An isoleucine on a helix of the target, the ribosome maturation factor RimP from Spirochaetales, offered a greasy knob beside an exposed strand edge. The structures and binding effects described here were all computed, not measured, and may be mistaken.

Target sequence: MVDSDIYRKDLEELLAGAGLSLVELNVSRHRGSVQVRAVVYAPGGTGIDECARAHRLIQPRLQVLLSEPDFHLEVASPGVDRWIRSDREYSIFEGRGVRILLREGGEWLTGRIVKADPSGLTIRNARGERTLEYASIAKARLDYAQEGA

Starting minibinder, 85 residues: MRFYSLEIRIDRKGNNMSFIVYVPNEEELLREFEKVRKLAKEFGAELVPKKLKDEEDGTEYSAYYLSGKDGKVEIYVRIEDRVES

Co-folded model of the target and the binder:
């Protein structure tokens, strides 16, 4: 847990220099082997080229940061229907479609992310813009259907 | 929602890489797959298609293998069909 936070910030800065965001970083140990999964994102699209570029940046940096000589690195794009796992992801996914369950009343709200910052999340749909406090959100996921029209 | 993944595992001398790319439709899947096929052709290798079944859930998927004297490439193409909660 603490180890992931240390690596995450270093890798976030490294990837930002290449136009990439680090959505998620998981480091786990299994039978003396270290397994690393990094989820990365590029606003213009996260395909094989972007994942390969991220892999080439992350691999050597982790070899320096980790005390383990051997580890496996997997780089992935976000799932099309990814559940948002932390509030910081909303700013990474600005412009993307989302589906949000509000804590009050069990209401689902859909739209595109217009802006996300520490003060809240603004989404837009056919009815207009709404700004939400993060505390009012029970759960949220990416929703590709909101990106078509 | 139906979407697709393209998982690529490369095991070559000195280079071990693993990626997973998720795409929302077949058009984007084919576009990403073509990038890998083009690279394989540059190495003078052929992808050999094989249909496999996931032992846990029975989901069918396509696998492609490229083997050479310096290593191998495995490509897995899957349909990711998720039912909304």
């Amino acid at each position: 847990m603490v180890d992931s936070d240390i690596y995450r910030k270093d890798l976030e800065e490294l990837l930002a220099g290449a136009g990439l965001s680090l959505v998620e970083l998981n480091v786990s140990r299994h039978r003396g082997s270290v397994q690393v999964r990094a989820v990365v994102y590029a606003p213009g699209g996260t395909g094989i080229d972007e994942c390969a570029r991220a892999h080439r940046l992350i691999q050597p940096r982790l070899q320096v940061l980790l005390s383990e000589p051997d580890f496996h690195l997997e780089v992935a794009s976000p799932g099309v229907d990814r559940w948002i796992r932390s509030d910081r992801e909303y700013s990474i996914f600005e412009g993307r479609g989302v589906r949000i369950l509000l804590r009050e009343g069990g209401e689902w709200l859909t739209g595109r992310i217009v802006k996300a910052d520490p003060s809240g999340l603004t989404i837009r749909n056919a009815r207009g813009e709404r700004t939400l406090e993060y505390a009012s959100i029970a759960k949220a996921r990416l929703d590709y259907a909101q990106e078509g029209a | 929602m139906r979407f697709y993944s393209l998982e690529i595992r490369i095991d070559r001398k000195g280079n071990n890489m693993s990626f997973i790319v998720y795409v929302p439709n077949e058009e984007e899947l084919l576009r990403e797959f073509e990038k890998v096929r083009k690279l394989a052709k540059e190495f003078g290798a052929e992808l050999v298609p094989k249909k496999l079944k996931d032992e846990e859930d029975g989901t069918e998927y396509s696998a492609y293998y490229l083997s050479g004297k310096d290593g191998k490439v495995e490509i897995y193409v899957r349909i990711e069909d998720r039912v909304e909660s």

The binder laid its second strand along target Val75 and Ser77, and its helix against that isoleucine, Ile48. Every substitution below was in the binder, and the starting design was the first lead.

In N16S+E32K+K35E+R82L, Asn16 had grazed the target, Glu32 had hydrogen-bonded to the target's Ile48 backbone, and Lys35 and Arg82 had formed salt bridges with target Asp49 and Asp81. Swapping these in was predicted to leave a far weaker binder. No reliable pose emerged, plausibly because both aspartates lost their positive partners.

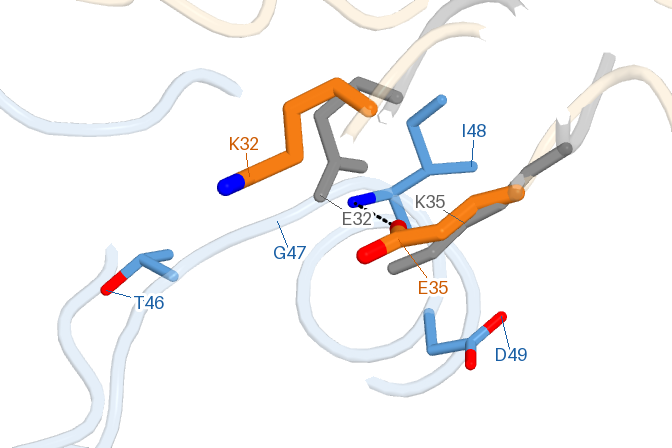
E32K and K35E near target Ile48 and Asp49, with old side chains gray, new ones orange and target residues blue. These views use one predicted model apiece and draw its polar contacts as dashes; the text goes by what most predictions agree on, which may be fewer bonds.

L6H+P24E+N25G+E84S replaced Leu6, against target Ile48, and Pro24, against target Val80 and Tyr144, along with two residues making little or no contact. The computed call was much weaker binding. The complex could not be placed with confidence; polar groups may have suited those nonpolar surfaces poorly.

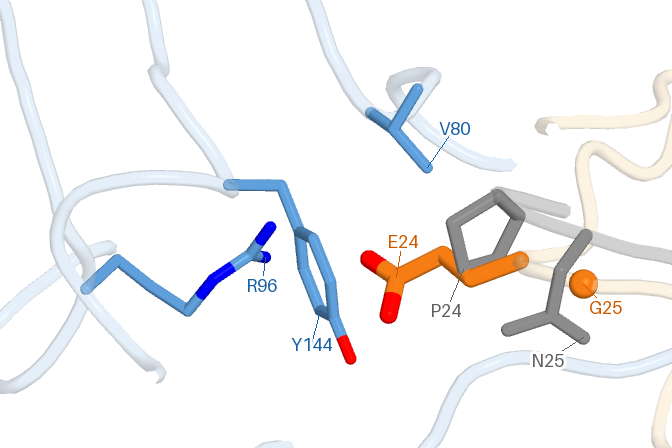
P24E and N25G near target Val80 and Tyr144.

In F3M+V21A+E28Y+E32T, Phe3 had rested on target Val80 and Asp81, Val21 and Glu32 on Gly47 and Ile48, and Glu28 had skimmed Tyr144. This variant was predicted to engage the target far less tightly. Without a dependable pose, no single cause could be identified.

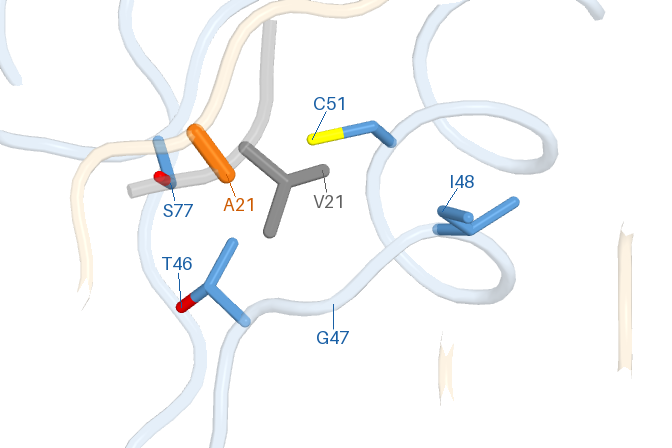
V21A, laid onto the earlier design's pose, near target Gly47 and Ile48.

In S18I+F19L+P24A+Y61K, Ser18 had paired with target Val75, Phe19 had lain on Cys51, Ala52 and His55, and Pro24 on Val80 and Tyr144; Tyr61 had no lasting contact. The swap was predicted to give a stronger binder, which became the current lead. Leu19 also reached target Ile48, as did Lys35, while Leu6 left it and Glu7 no longer sat near the like charge of target Glu74. Leucine may have fitted better and isoleucine favored the strand, but none was tested alone.

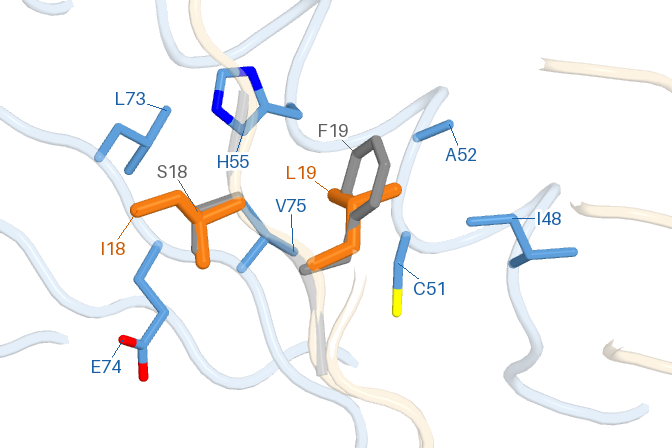
F19L and S18I near target Ile48, Cys51, His55 and Val75.

N16V+M17A changed Asn16, which brushed target His55 and Gln59, and Met17, which covered Ala52 and His55. Predicted binding weakened relative to the current lead. Val16 grazed target Leu73, and Ala17 kept only His55. Alanine was perhaps too short, although later, longer replacements lost Ala52 without an overall penalty.

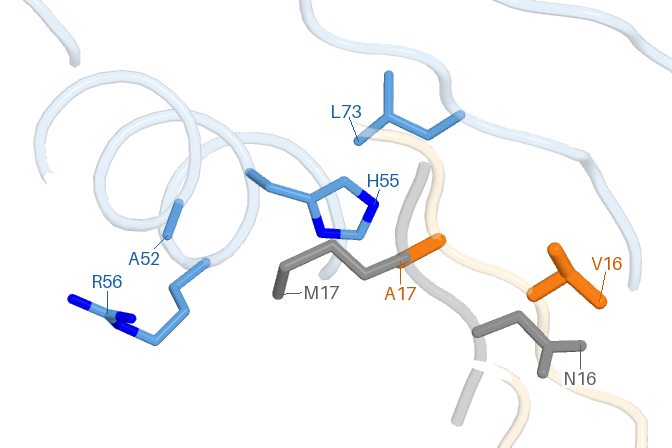
M17A and N16V near target Ala52, His55 and Leu73.

In E32V+K35A+L39A+R82E, Glu32 and Lys35 had held target Ile48, Leu39 had brushed Arg56, and Arg82 had paired with Asp81. The binder bearing them was expected to engage far less tightly. No trustworthy pose was found. Valine could not supply a side-chain hydrogen bond, and Glu82 probably repelled target Asp81.

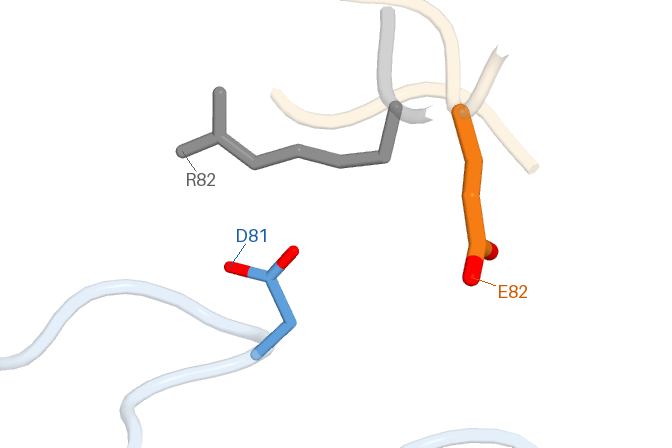
R82E, laid onto the earlier design's pose, beside target Asp81.

In F3K+A24L+E32L+L39P, Phe3 and Ala24 had shared target Val80, Glu32 had bonded to Ile48, and Leu39 had skimmed Arg56. Swapping these in gave a weaker binder in the model. Lys3 and Pro39 made no lasting contact, Leu24 kept only target Tyr144, and Leu32 touched Ile48 without the hydrogen bond. Uncovering Val80 probably cost something, and proline may have disturbed the binder's helix.

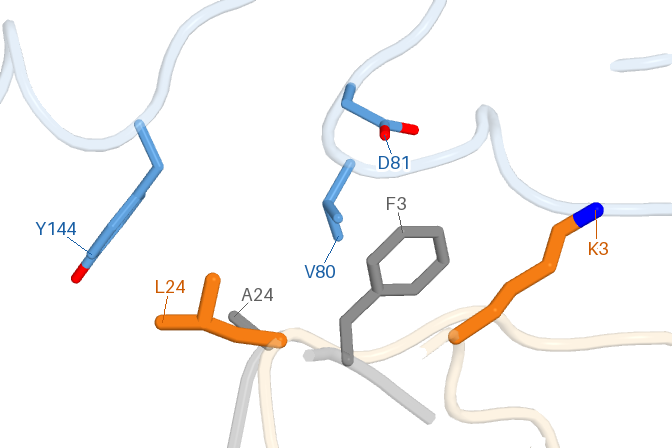
A24L and F3K near target Val80, Asp81 and Tyr144.

In M17K+Y22H+E32N+V48P, Met17 had covered target Ala52 and His55, Tyr22 had lain along Ser77 to Gly79, and Glu32 had bonded to Ile48; the binder's Val48 had no stable contact. The computed call was essentially unchanged, so the lead stayed. Lys17 retained target His55, His22 reproduced the tyrosine's contacts, and Asn32 kept the hydrogen bond, suggesting that a ring sufficed at 22 and no charge was needed at 32.

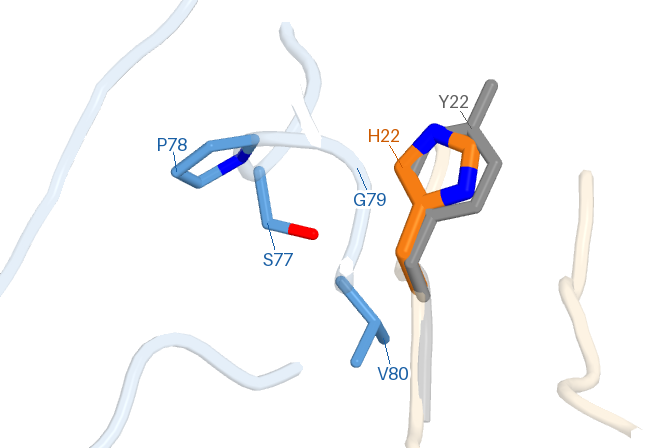
Y22H beside target Ser77, Pro78 and Gly79.

V21S+S85E replaced Val21, against target Gly47 and Ile48, and Ser85, which grazed Arg99. This variant was predicted to engage about as tightly as the current lead and was not kept. Ser21 preserved both contacts, apparently fitting the space. The binder's Glu42 gained a salt bridge to target Arg56 while Lys35 left Ile48, changes that may have offset each other.

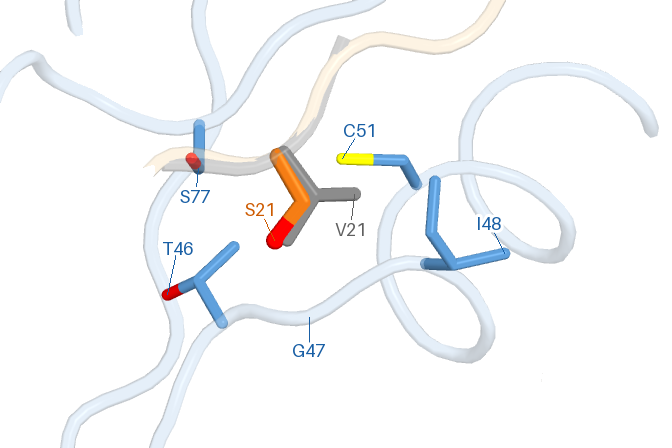
V21S near target Gly47 and Ile48.

I8Q+E28D altered Ile8, which leaned on target Ile48, and Glu28, which only skimmed Tyr144. The swap was predicted to leave a much weaker binder. Gln8 hardly reached Ile48, Lys35 lost it, and Asp28 made no lasting contact. Stripping hydrophobic cover from target Ile48 was the likelier cause.

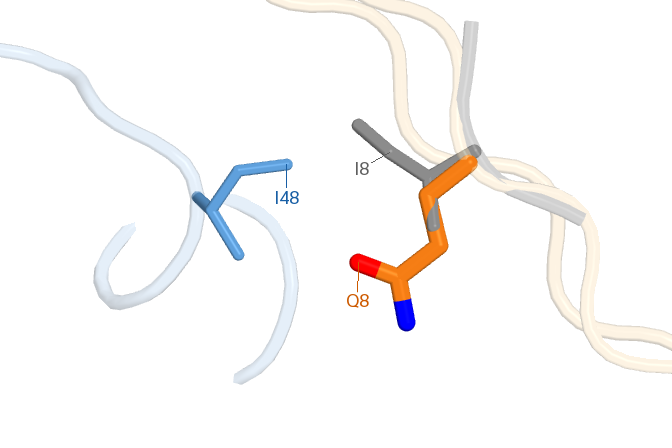
I8Q beside target Ile48.

In V21L+V36D, both valines had touched target Ile48, and Val21 also Gly47. Computed binding fell sharply. Leu21 extended to target Cys51, but Asp36 only grazed Ile48 and Leu19 lost it. A carboxylate beside this greasy residue was probably costly, and the larger leucine may have crowded its neighbors.

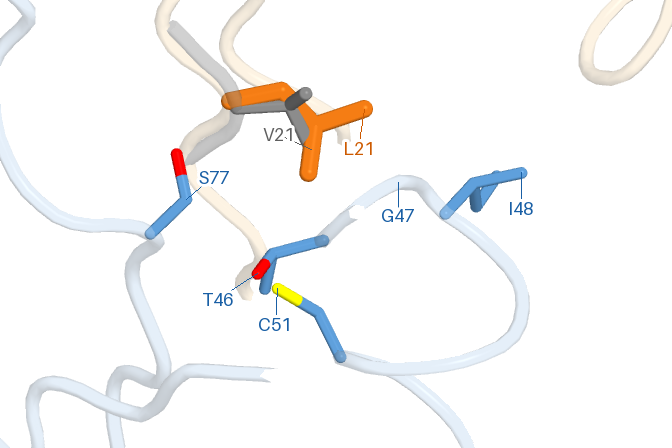
V21L near target Gly47, Ile48 and Cys51.

F3L+E84K replaced Phe3, on target Val80 and Asp81, and Glu84, which had a salt bridge to Arg141. The binder bearing them was predicted to engage less tightly. Leu3 lost target Val80, and Lys84 merely brushed Asp143 and Ala145. Either the missing ring or the broken charge pair could have been responsible.

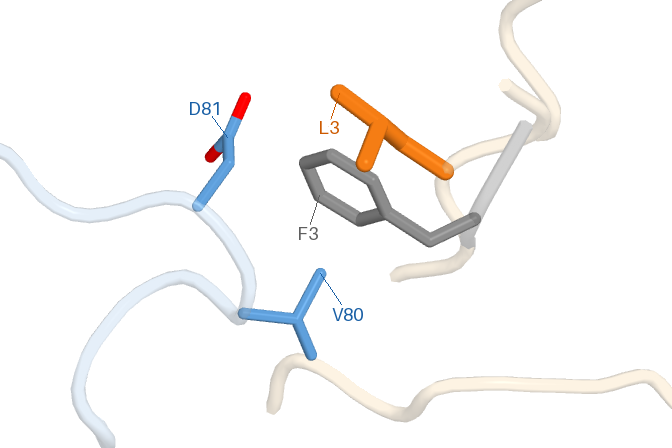
F3L near target Val80 and Asp81.

In I18S+I20T+V21L+E32D, the isoleucines had lain over target Glu74 while pairing with its strand, and Val21 and Glu32 had met Gly47 and Ile48. Swapping these in yielded a weaker predicted binder. Strand pairing survived and Thr20 hydrogen-bonded to target Glu74, but Asp32 lost the bond to Ile48. The new polar contact apparently did not repay that loss and the reduced hydrophobic surface.

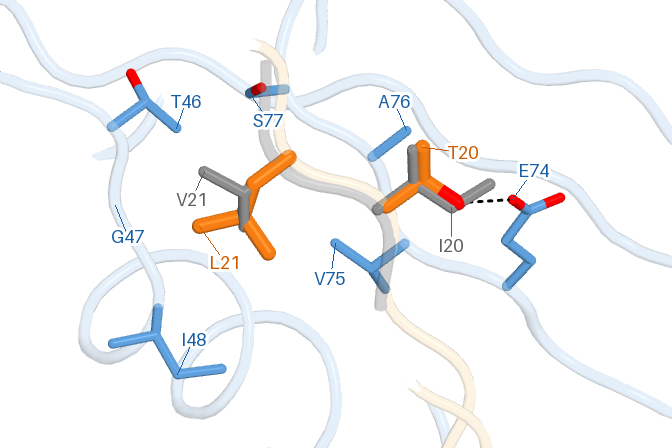
I20T and V21L near target Ile48, Glu74 and Ala76.

In L19E+Y22L+E32Q+E84A, Leu19 had nestled among target Ile48, Cys51, Ala52 and His55, Tyr22 had covered Pro78 and Gly79, Glu32 had bonded to Ile48, and Glu84 had paired with Arg141. The computed call was far weaker binding. No credible pose resulted. Burying a charge at 19 was one plausible cause among several.

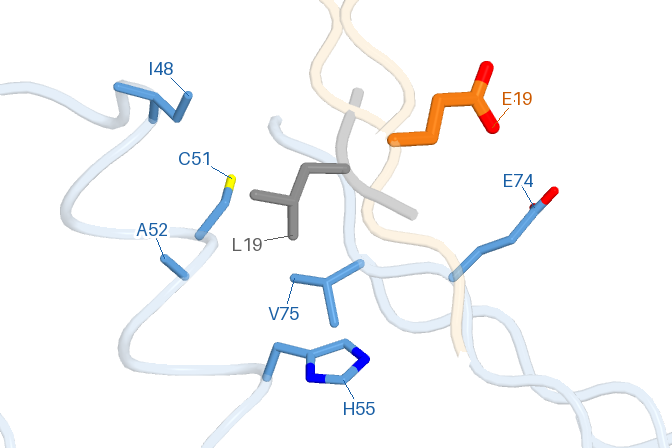
L19E near target Ile48, Cys51, Ala52 and His55.

In F3Y+M17N+L19S+R82N, Phe3 and Arg82 had contacted target Asp81, while Met17 and Leu19 had shared Ala52 and His55. This variant was expected to engage about as tightly as the current lead, which stayed. Tyr3 kept target Val80, Tyr3 and Asn82 hydrogen-bonded to Asp81, and Ser19 and the Ile18 backbone bonded to His55. These neutral hydrogen bonds may have compensated for the lost packing and salt bridge.

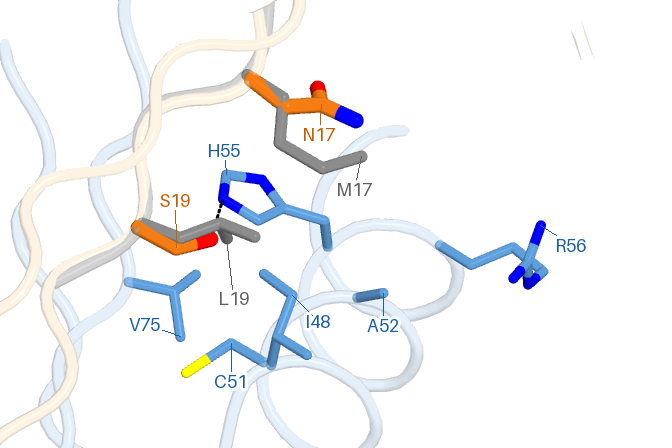
L19S and M17N near target Cys51, Ala52 and His55.

I20A+E32L changed Ile20, which covered target Glu74 and Ala76 and paired with Val75 and Ser77, and Glu32, bonded to Ile48. The swap was predicted to leave a far weaker binder. No pose could be trusted. Because E32L had appeared in a milder loss, suspicion fell on alanine, a poorer strand former with less surface to bury.

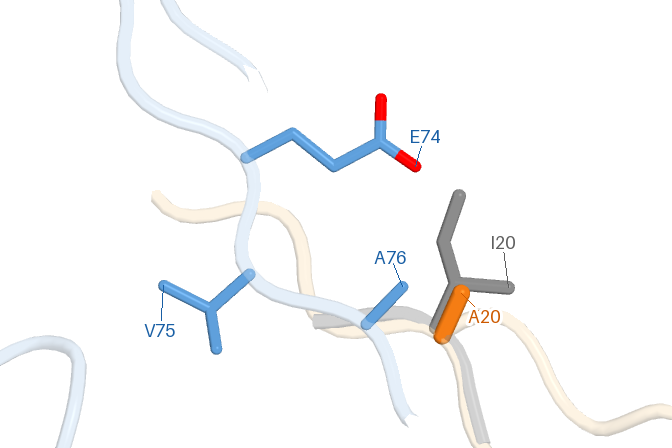
I20A near target Glu74, Val75 and Ala76.

In N16V+E32N, Asn16 had brushed target His55 and Gln59, and Glu32 had touched Gly47 and bonded to the Ile48 backbone. Predicted binding improved, and this variant became the current lead. Val16 only grazed target His55, Asn32 kept the hydrogen bond, and Phe3 gained Tyr144. Removing a negative charge near target Asp49 may have helped, but both substitutions had appeared earlier without a gain, and the contacts did not settle the credit.

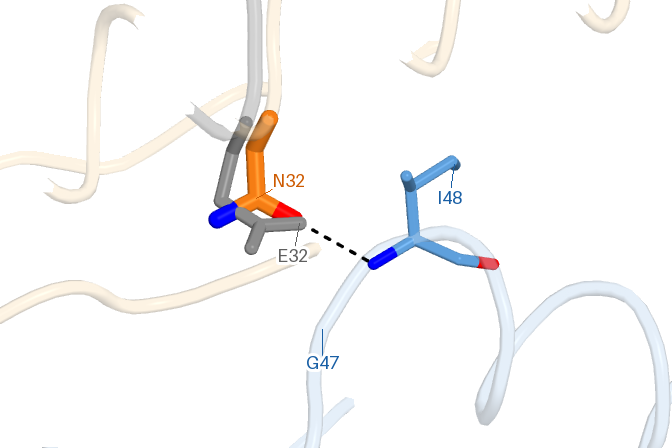
E32N beside target Gly47 and Ile48.

That variant was the best overall, carrying N16V+S18I+F19L+P24A+E32N+Y61K. It had a confidently modelled interface and was predicted to bind far better than the start.

Final sequence: MRFYSLEIRIDRKGNVMILIVYVANEEELLRNFEKVRKLAKEFGAELVPKKLKDEEDGTEKSAYYLSGKDGKVEIYVRIEDRVES

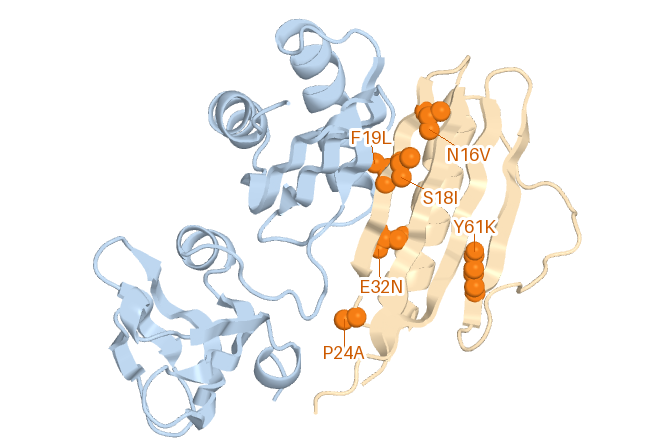
The final complex, with the target pale blue, the binder pale orange and side chains differing from the start as orange spheres.

The predictions favored a binder strand paired with target Val75 and Ser77, with isoleucines at 18 and 20 and a ring at 22 over Pro78 and Gly79. Around target Ile48, they favored hydrophobic side chains at binder positions 8, 19 and 36, valine or serine at 21, and asparagine or glutamate at 32 to hydrogen-bond with its backbone. Serine at 19 was tolerated in a variant where it bonded to target His55.

Near target Val80 and Tyr144, the predictions favored an aromatic residue at 3 and a small nonpolar one at 24. The acidic rim suited Lys35 opposite target Asp49 and a hydrogen-bond donor at 82 opposite Asp81, while Glu84 complemented target Arg99 and Arg141. Judging from combined substitutions, the things to avoid were acids at 19 or 36, a polar side chain at 8, leucine at 21, alanine at 20, loss of the hydrogen bond at 32, and reversed charges at the rim.